# Side-chain chemistry of a minibinder against an archaeal antitoxin

Covering a hydrophobic surface displaces water from the polar groups beside it, which then need new partners. The target, a putative HTH-domain antitoxin from a Methanophagales archaeon, posed this problem at a site mixing aliphatic side chains with serines, charged residues and loop backbone.

Target sequence: MIFIMAAKNIDIIEMQIDALVKAGYYHSISDITKSAFRVLLESKSDLKVASAVELYKMGKISLSRGAEIAGVSLEEFKEVLADKGVVRTLSPSPDIDDNVAMILEGTD

Starting 88-residue minibinder: DEDVEDEIEDIFEEYGEPDEDNVEEVFLKILKEGVYVFERRGYYSEDDYDYIIERVEEKLEEMEPERIRRRLRKLRRFFRFLYRRLRR

Predicted complex (target, then binder):
Amino acid sequence: MIFIMAAKNIDIIEMQIDALVKAGYYHSISDITKSAFRVLLESKSDLKVASAVELYKMGKISLSRGAEIAGVSLEEFKEVLADKGVVRTLSPSPDIDDNVAMILEGTD
Amino acid sequence: DEDVEDEIEDIFEEYGEPDEDNVEEVFLKILKEGVYVFERRGYYSEDDYDYIIERVEEKLEEMEPERIRRRLRKLRRFFRFLYRRLRR
């Protein structure tokens, strides 16, 4: 009984997915999977943050896009990356140090 | 253009006169918001933005609040310099 019920539960979810696609609620299995995952990420903020961090580490998104995906401020996302030991390699413009000097020292 | 100048003034107006306890925080908030105005318009890359903030933050930690206040009063000059270059 219990063994059969466990196997049946697994089959039921797959059958429910197939039925929803066949009935036209979703265009494809891929569509319903993406929709389900979107809901999961919206309900679990820690997974939303974690996925943004991983995408950033892969170089697939910018820092500002990562903050947006994570649902936090740019500063909060930088703090998250720092807490996780994510090293950022910066390639600033050649003359950017002049701009830093203008902010800190002022040339007039 | 005109929107840039207004955005920068709105940023400065958002913050009141800082005290010794929060002048560093206020400086950094104004700097971050102001440099972001130019970054979103393509004047700075994301790496430029991060570099500026990190270098300035490091130096401000070494400064006395009175020196930071003096730099804050002149911070508008820096944004005016950027604005003039953006209009070209």
């Amino acid at each position: 009984m219990i063994f059969i019920m466990a196997a049946k539960n697994i089959d039921i979810i797959e059958m429910q997915i197939d039925a929803l696609v066949k009935a036209g609620y979703y265009h494809s299995i891929s569509d319903i999977t993406k929709s389900a995952f979107r809901v999961l990420l919206e309900s679990k903020s820690d997974l939303k943050v974690a996925s943004a961090v991983e995408l950033y580490k892969m170089g697939k998104i910018s820092l500002s896009r990562g903050a947006e995906i994570a649902g936090v401020s740019l500063e909060e996302f930088k703090e998250v990356l720092a807490d996780k030991g994510v090293v950022r390699t910066l390639s600033p413009s050649p003359d950017i140090d002049d701009n830093v000097a203008m902010i800190l020292e002022g040339t007039d | 253009d005109e929107d840039v100048e207004d955005e920068i003034e709105d940023i400065f107006e958002e913050y009141g006169e800082p005290d010794e306890d929060n002048v560093e925080e206020v400086f950094l908030k104004i700097l971050k918001e102001g440099v972001y105005v130019f970054e979103r318009r393509g004047y700075y890359s994301e790496d430029d933005y991060d570099y500026i903030i990190e270098r300035v933050e490091e130096k401000l930690e070494e400064m006395e609040p009175e020196r930071i206040r003096r730099r804050l009063r002149k911070l508008r000059r820096f944004f005016r310099f950027l604005y003039r270059r953006l209009r070209r």

All structures and effects on binding described here were computed, and none was measured in a laboratory.

## 1. Glu46 to Asn, Arg55 to Glu

This mutant left predicted affinity essentially unchanged and was not kept. Asn46 retained the glutamate's contact with target Ser62, adding packing against Ile61 and a hydrogen bond to the Gly59 backbone. Binder position 55 touched target Val100 with either charge.

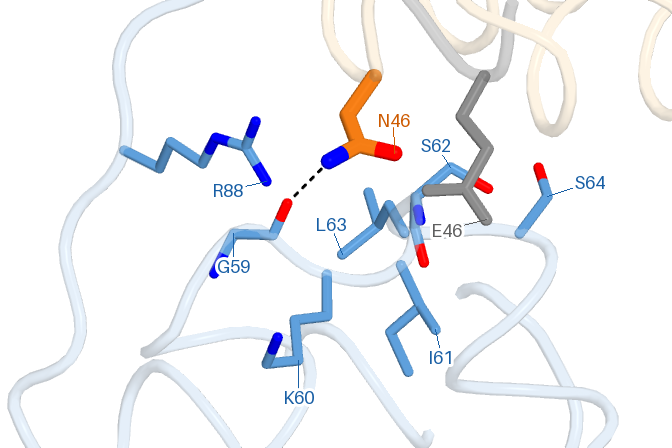
Glu46 to Asn near target Gly59, Ile61 and Ser62, with the old side chain gray, the new one orange and target residues blue. These views use one predicted model apiece and draw its polar contacts as dashes; the discussion ignores those that don't recur across predictions.

## 2. Asp47 to Tyr, Asp48 to Val

Predicted affinity fell sharply. The aspartates had hydrogen-bonded to target Ser91 and Ser93, respectively. The mutant could not be placed reliably, but a bulky ring and a nonpolar valine plausibly suited this polar loop poorly.

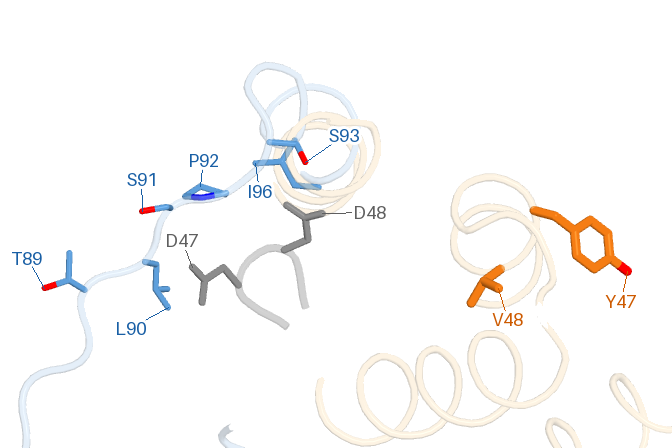
Asp47 to Tyr and Asp48 to Val, overlaid on the earlier pose near target Ser91 and Ser93.

## 3. Asp48 to Leu, Tyr49 to Glu, Tyr51 to Ser

These edits were computed to be strongly unfavorable, leaving the binding geometry uncertain. Binder Tyr51 had contacted target Leu90, Pro92, Ile96 and Val100 and hydrogen-bonded to Asp97, a span probably beyond serine. Leu48 lacked a side-chain acceptor for target Ser93, while binder Tyr49 had made no persistent contact.

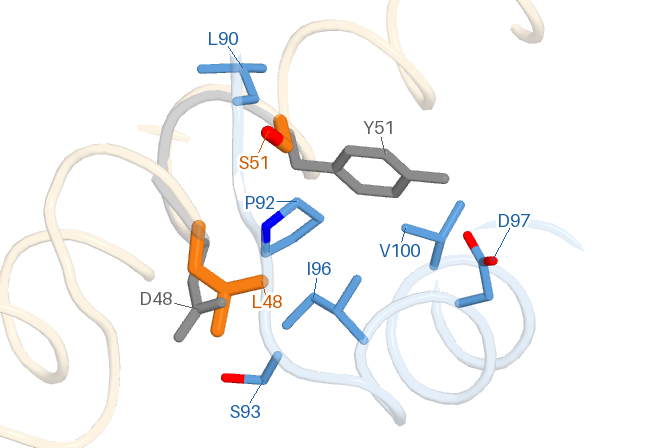
Tyr51 to Ser and Asp48 to Leu, overlaid on the earlier pose near target Ser93, Ile96 and Asp97.

## 4. Tyr49 to Gln, Tyr51 to His, Arg71 to His

The modelled interface deteriorated severely, and no dependable arrangement emerged. Binder Arg71 had hydrogen-bonded to the target backbone from Met102 to Glu105. Histidine may have been too short to replace either that arginine or Tyr51.

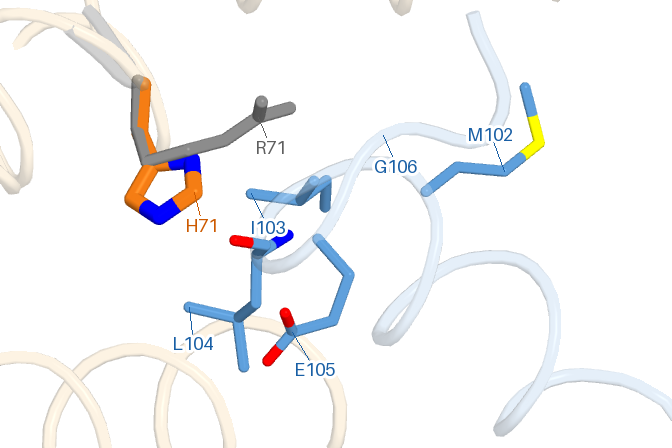
Arg71 to His, overlaid on the earlier pose beside target Met102 through Gly106.

## 5. Val56 to Leu, Met63 to Val

This pair was expected to reduce affinity greatly. Binder Val56 had rested against target Ile103 and Leu104, and Met63 against Leu104. The mutant's placement was unresolved, but both edits preserved hydrophobicity, suggesting that size or shape mattered.

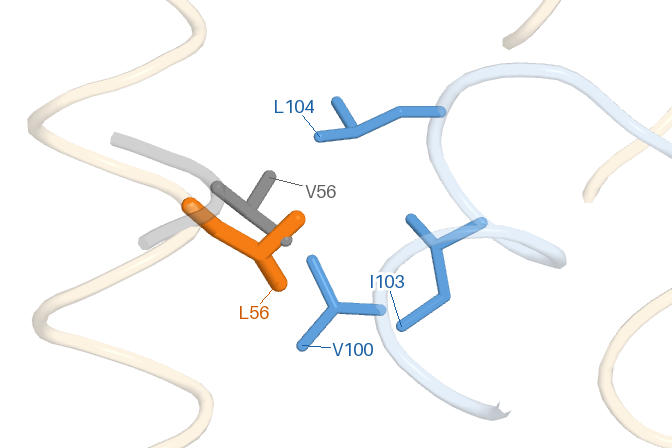
Val56 to Leu, overlaid on the earlier pose near target Val100, Ile103 and Leu104.

## 6. Tyr44 to Phe, Arg71 to Lys

The edits were computed to be roughly neutral and were not retained. Phe44 still packed against target Ile96 but lost the hydrogen bond to Asn99. Lys71 preserved only the backbone bond to target Leu104, which binder Met63 no longer touched. The lost interactions therefore appeared dispensable.

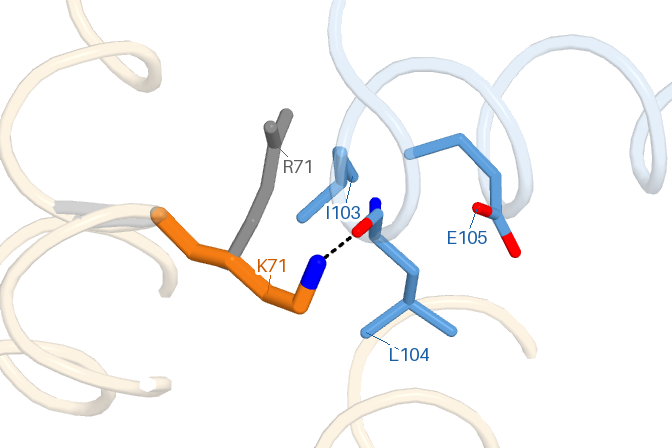
Arg71 to Lys near target Ile103, Leu104 and Glu105, with the old binder overlaid on the new pose.

## 7. Glu46 to Arg, Val56 to Phe

A large fall in predicted affinity followed, with no trustworthy model of the complex. Phenylalanine may have crowded target Ile103 and Leu104, where valine had fitted. Arg46 also reversed the charge beside target Ser62, near Lys60 and Arg88.

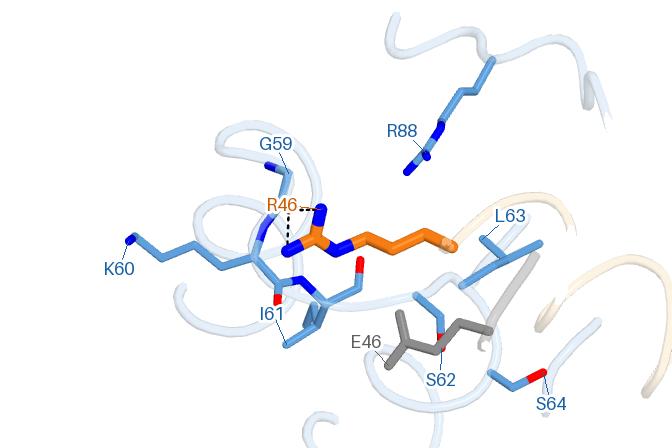
Glu46 to Arg near target Lys60, Ser62 and Arg88.

## 8. Asp48 to Glu, Asp50 to Leu

The modelled interface deteriorated and the binder shifted. Glu48 traded the hydrogen bonds to target Ser93 for a salt bridge with Arg88. Leu50 lost the aspartate's contacts with target Leu63, Leu90 and Arg88, and binder Asp47 released Ser91. Preserving charge at position 48 was apparently insufficient to hold this mutant in place.

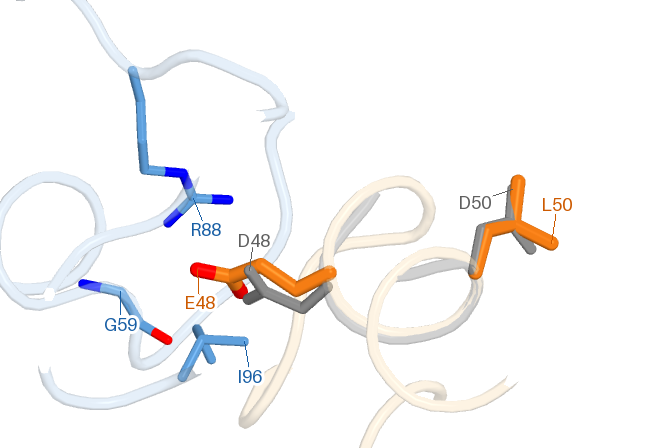
Asp48 to Glu and Asp50 to Leu near target Arg88 and Ile96, with the old binder overlaid on the new pose.

## 9. Glu46 to Asn, Tyr49 to Glu

Predicted affinity rose, and this mutant replaced the starting sequence as the best design so far. Asn46 hydrogen-bonded to the backbone of target Lys60 and Ser62, and Glu49 bonded to Ser62 where tyrosine had lacked a partner. Binder Leu75 also reached target Ile103. Asn46 had brought no gain in mutant 1, which pointed toward Glu49 or the pairing without isolating either.

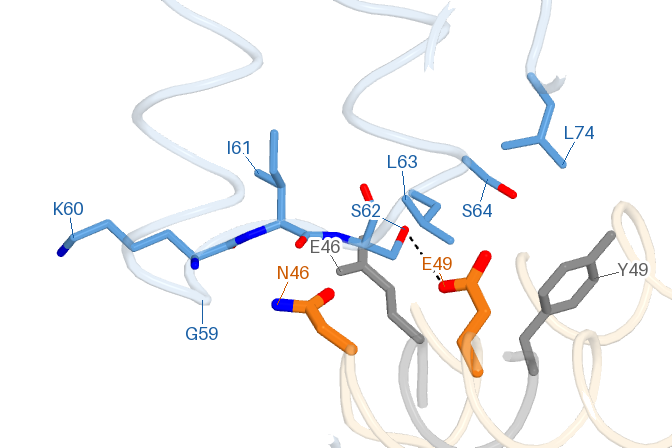
Glu46 to Asn and Tyr49 to Glu near target Lys60, Ser62 and Ser64.

## 10. Lys32 to Ala, Leu60 to Ile, Lys74 to Gln

Together these were computed to be favorable, and all were carried forward. Ile60 packed against target Leu104, which leucine had only grazed. Ala32 largely withdrew from target Leu74, and binder position 74 remained peripheral. Binder Glu49 gained a hydrogen bond to Ser64 and Asp50 a salt bridge with Arg88, although Tyr51 and Arg71 lost some packing. Isoleucine's shape may have helped.

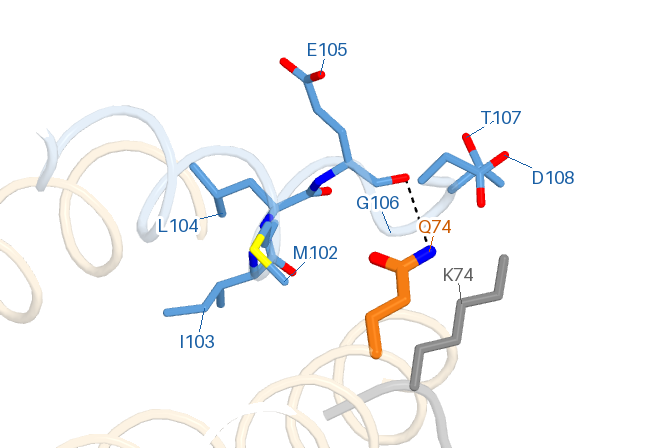
Lys74 to Gln beside target Met102 through Asp108.

## 11. Ala32 to Ser, Glu39 to Leu, Phe78 to Ile

Against the best design so far, predicted affinity fell steeply, and the binder's position became uncertain. Binder Ala32 and Glu39 had made little or no contact, whereas Phe78 had covered target Asn99, Met102 and Ile103. Losing that ring was thus a plausible cause.

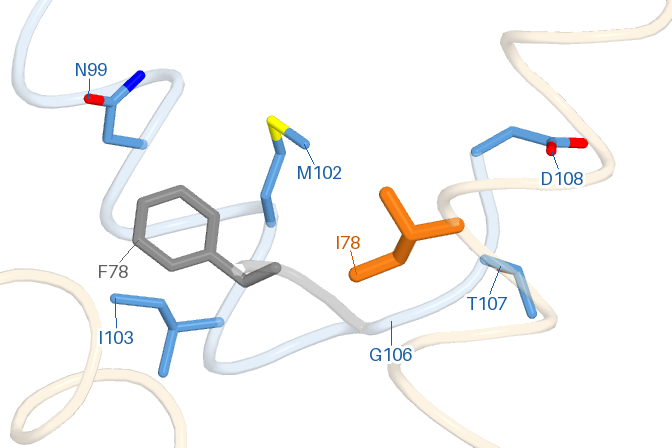
Phe78 to Ile, overlaid on the earlier pose near target Asn99, Met102 and Ile103.

## 12. Phe27 to Tyr, Tyr36 to Trp, Glu49 to Gln

This combination was expected to reduce affinity. Binder Tyr36 had touched target Ser64 and Arg65 and hydrogen-bonded to Glu68, but tryptophan kept only Arg65. Gln49 preserved the serine hydrogen bonds and position 27 stayed marginal, tentatively implicating Trp36, though binder Asn46 and Leu75 also lost contacts.

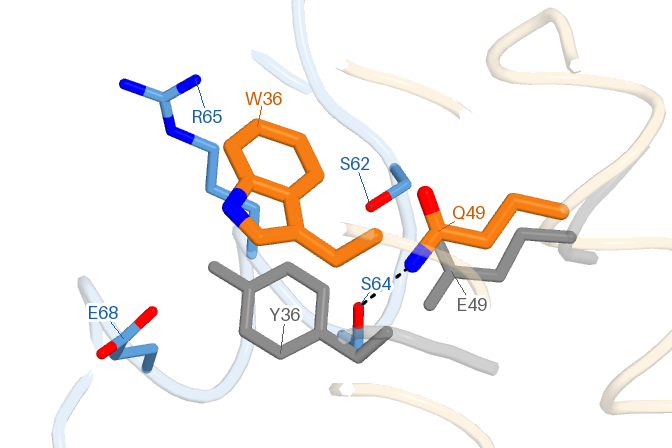
Tyr36 to Trp and Glu49 to Gln near target Ser62, Ser64, Arg65 and Glu68.

## 13. Asp47 to Glu, Val56 to Gln

The modelled interface deteriorated greatly, with no well-defined binding mode. Binder Asp47 had linked target Arg88 and the Ser91 backbone, a spacing glutamate might overshoot. Gln56 introduced a longer, polar side chain where valine had met target Ile103 and Leu104.

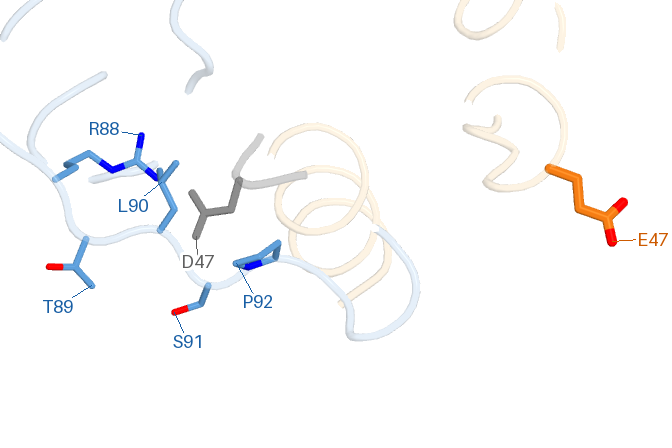
Asp47 to Glu, overlaid on the earlier pose near target Arg88, Leu90 and Ser91.

## 14. Arg40 to Tyr, Asp47 to Trp

The pair was computed to be highly unfavorable, and the mutant's contacts could not be assigned. Binder Arg40 had lacked a stable target partner, so the likelier cause was replacing Asp47's salt bridge and hydrogen bond with aromatic bulk.

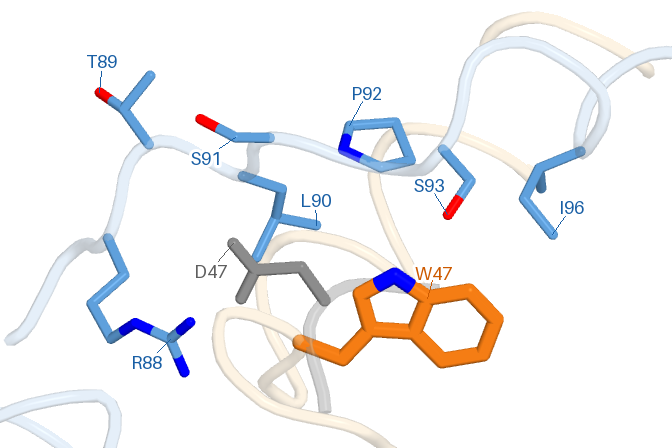
Asp47 to Trp, overlaid on the earlier pose beside target Arg88 through Ser93.

## 15. Val37 to Ala, Leu86 to Met

These edits were expected to enhance affinity and joined the best design so far. Neither position consistently touched the target before or after. Binder Tyr51 regained target Val100 while Asp50 lost its bridge to Arg88, so the contacts did not clearly explain the gain.

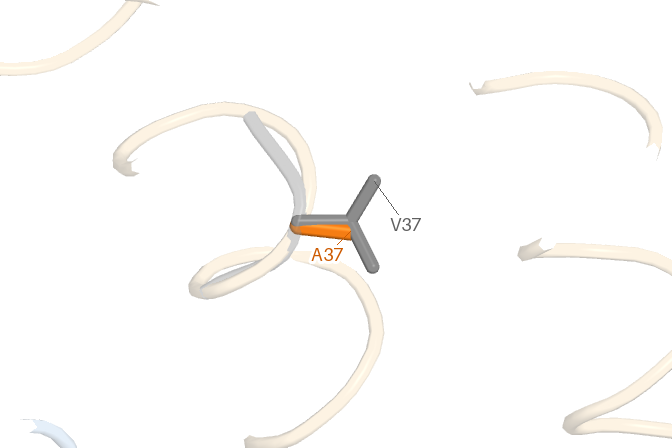
Val37 to Ala, with no target residue close enough to be drawn.

## 16. Asn46 to Glu, Glu49 to Tyr, Phe78 to Leu

Predicted affinity fell far below that of the best design so far. Glu46 exchanged backbone bonds to target Gly59 and Lys60 for one to Ile61 and a salt bridge with Arg88. Tyr49 lost the hydrogen bond to target Ser62, and Leu78 no longer reached Asn99. Binder Tyr36, Ile60 and Leu75 also lost packing, which new contacts from Leu31, Asp50 and Ile52 apparently failed to offset.

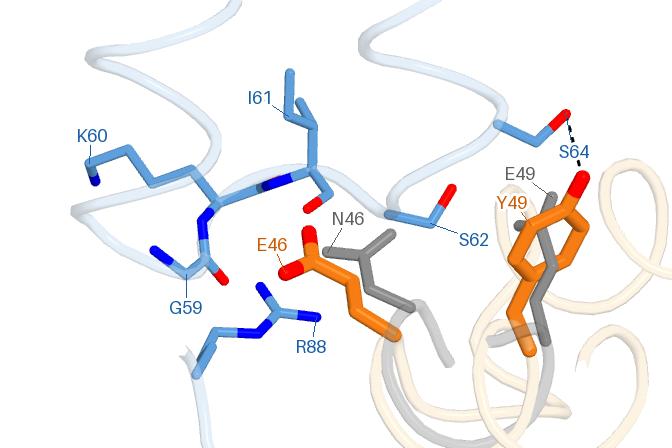
Asn46 to Glu and Glu49 to Tyr near target Ile61, Ser62, Ser64 and Arg88.

## The resulting design and the target's preferences

Mutant 15 was best overall, with a confidently modelled interface and predicted affinity far above the start. It carried Lys32 to Ala, Val37 to Ala, Glu46 to Asn, Tyr49 to Glu, Leu60 to Ile, Lys74 to Gln and Leu86 to Met.

Final sequence: DEDVEDEIEDIFEEYGEPDEDNVEEVFLKILAEGVYAFERRGYYSNDDEDYIIERVEEKIEEMEPERIRRRLRQLRRFFRFLYRRMRR

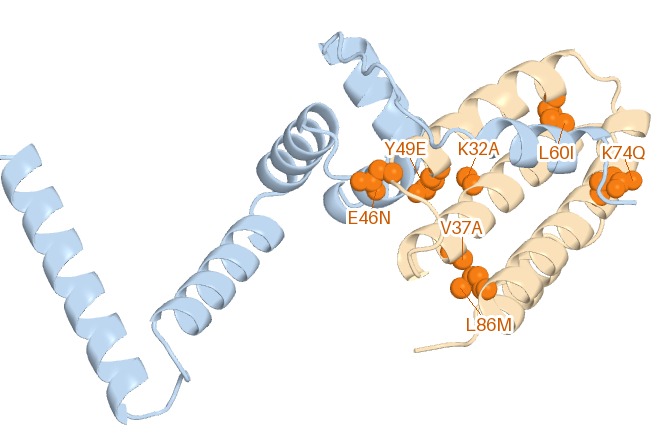
The final complex, with the target pale blue, the binder pale orange and side chains differing from the start as orange spheres.

Because edits always came in groups, preferences at single positions remained inferences. Along the target helix from Ile96 to Leu104, the predictions favored broad aromatic rings at binder Tyr51 and Phe78, a compact Val56 and an aliphatic Ile60. Against the target loop from Arg88 to Ser93, they favored the short carboxylates of Asp47 and Asp48, with Asp50 alongside. From target Gly59 to Glu68, they favored hydrogen bonding by binder Asn46, Glu49 and Tyr36.

On the binder, Phe44 and Lys71 were tolerated. The predictions argued against enlarging position 56, lengthening or removing the acids at 47 and 48, and shrinking the aromatic side chains at 51 and 78.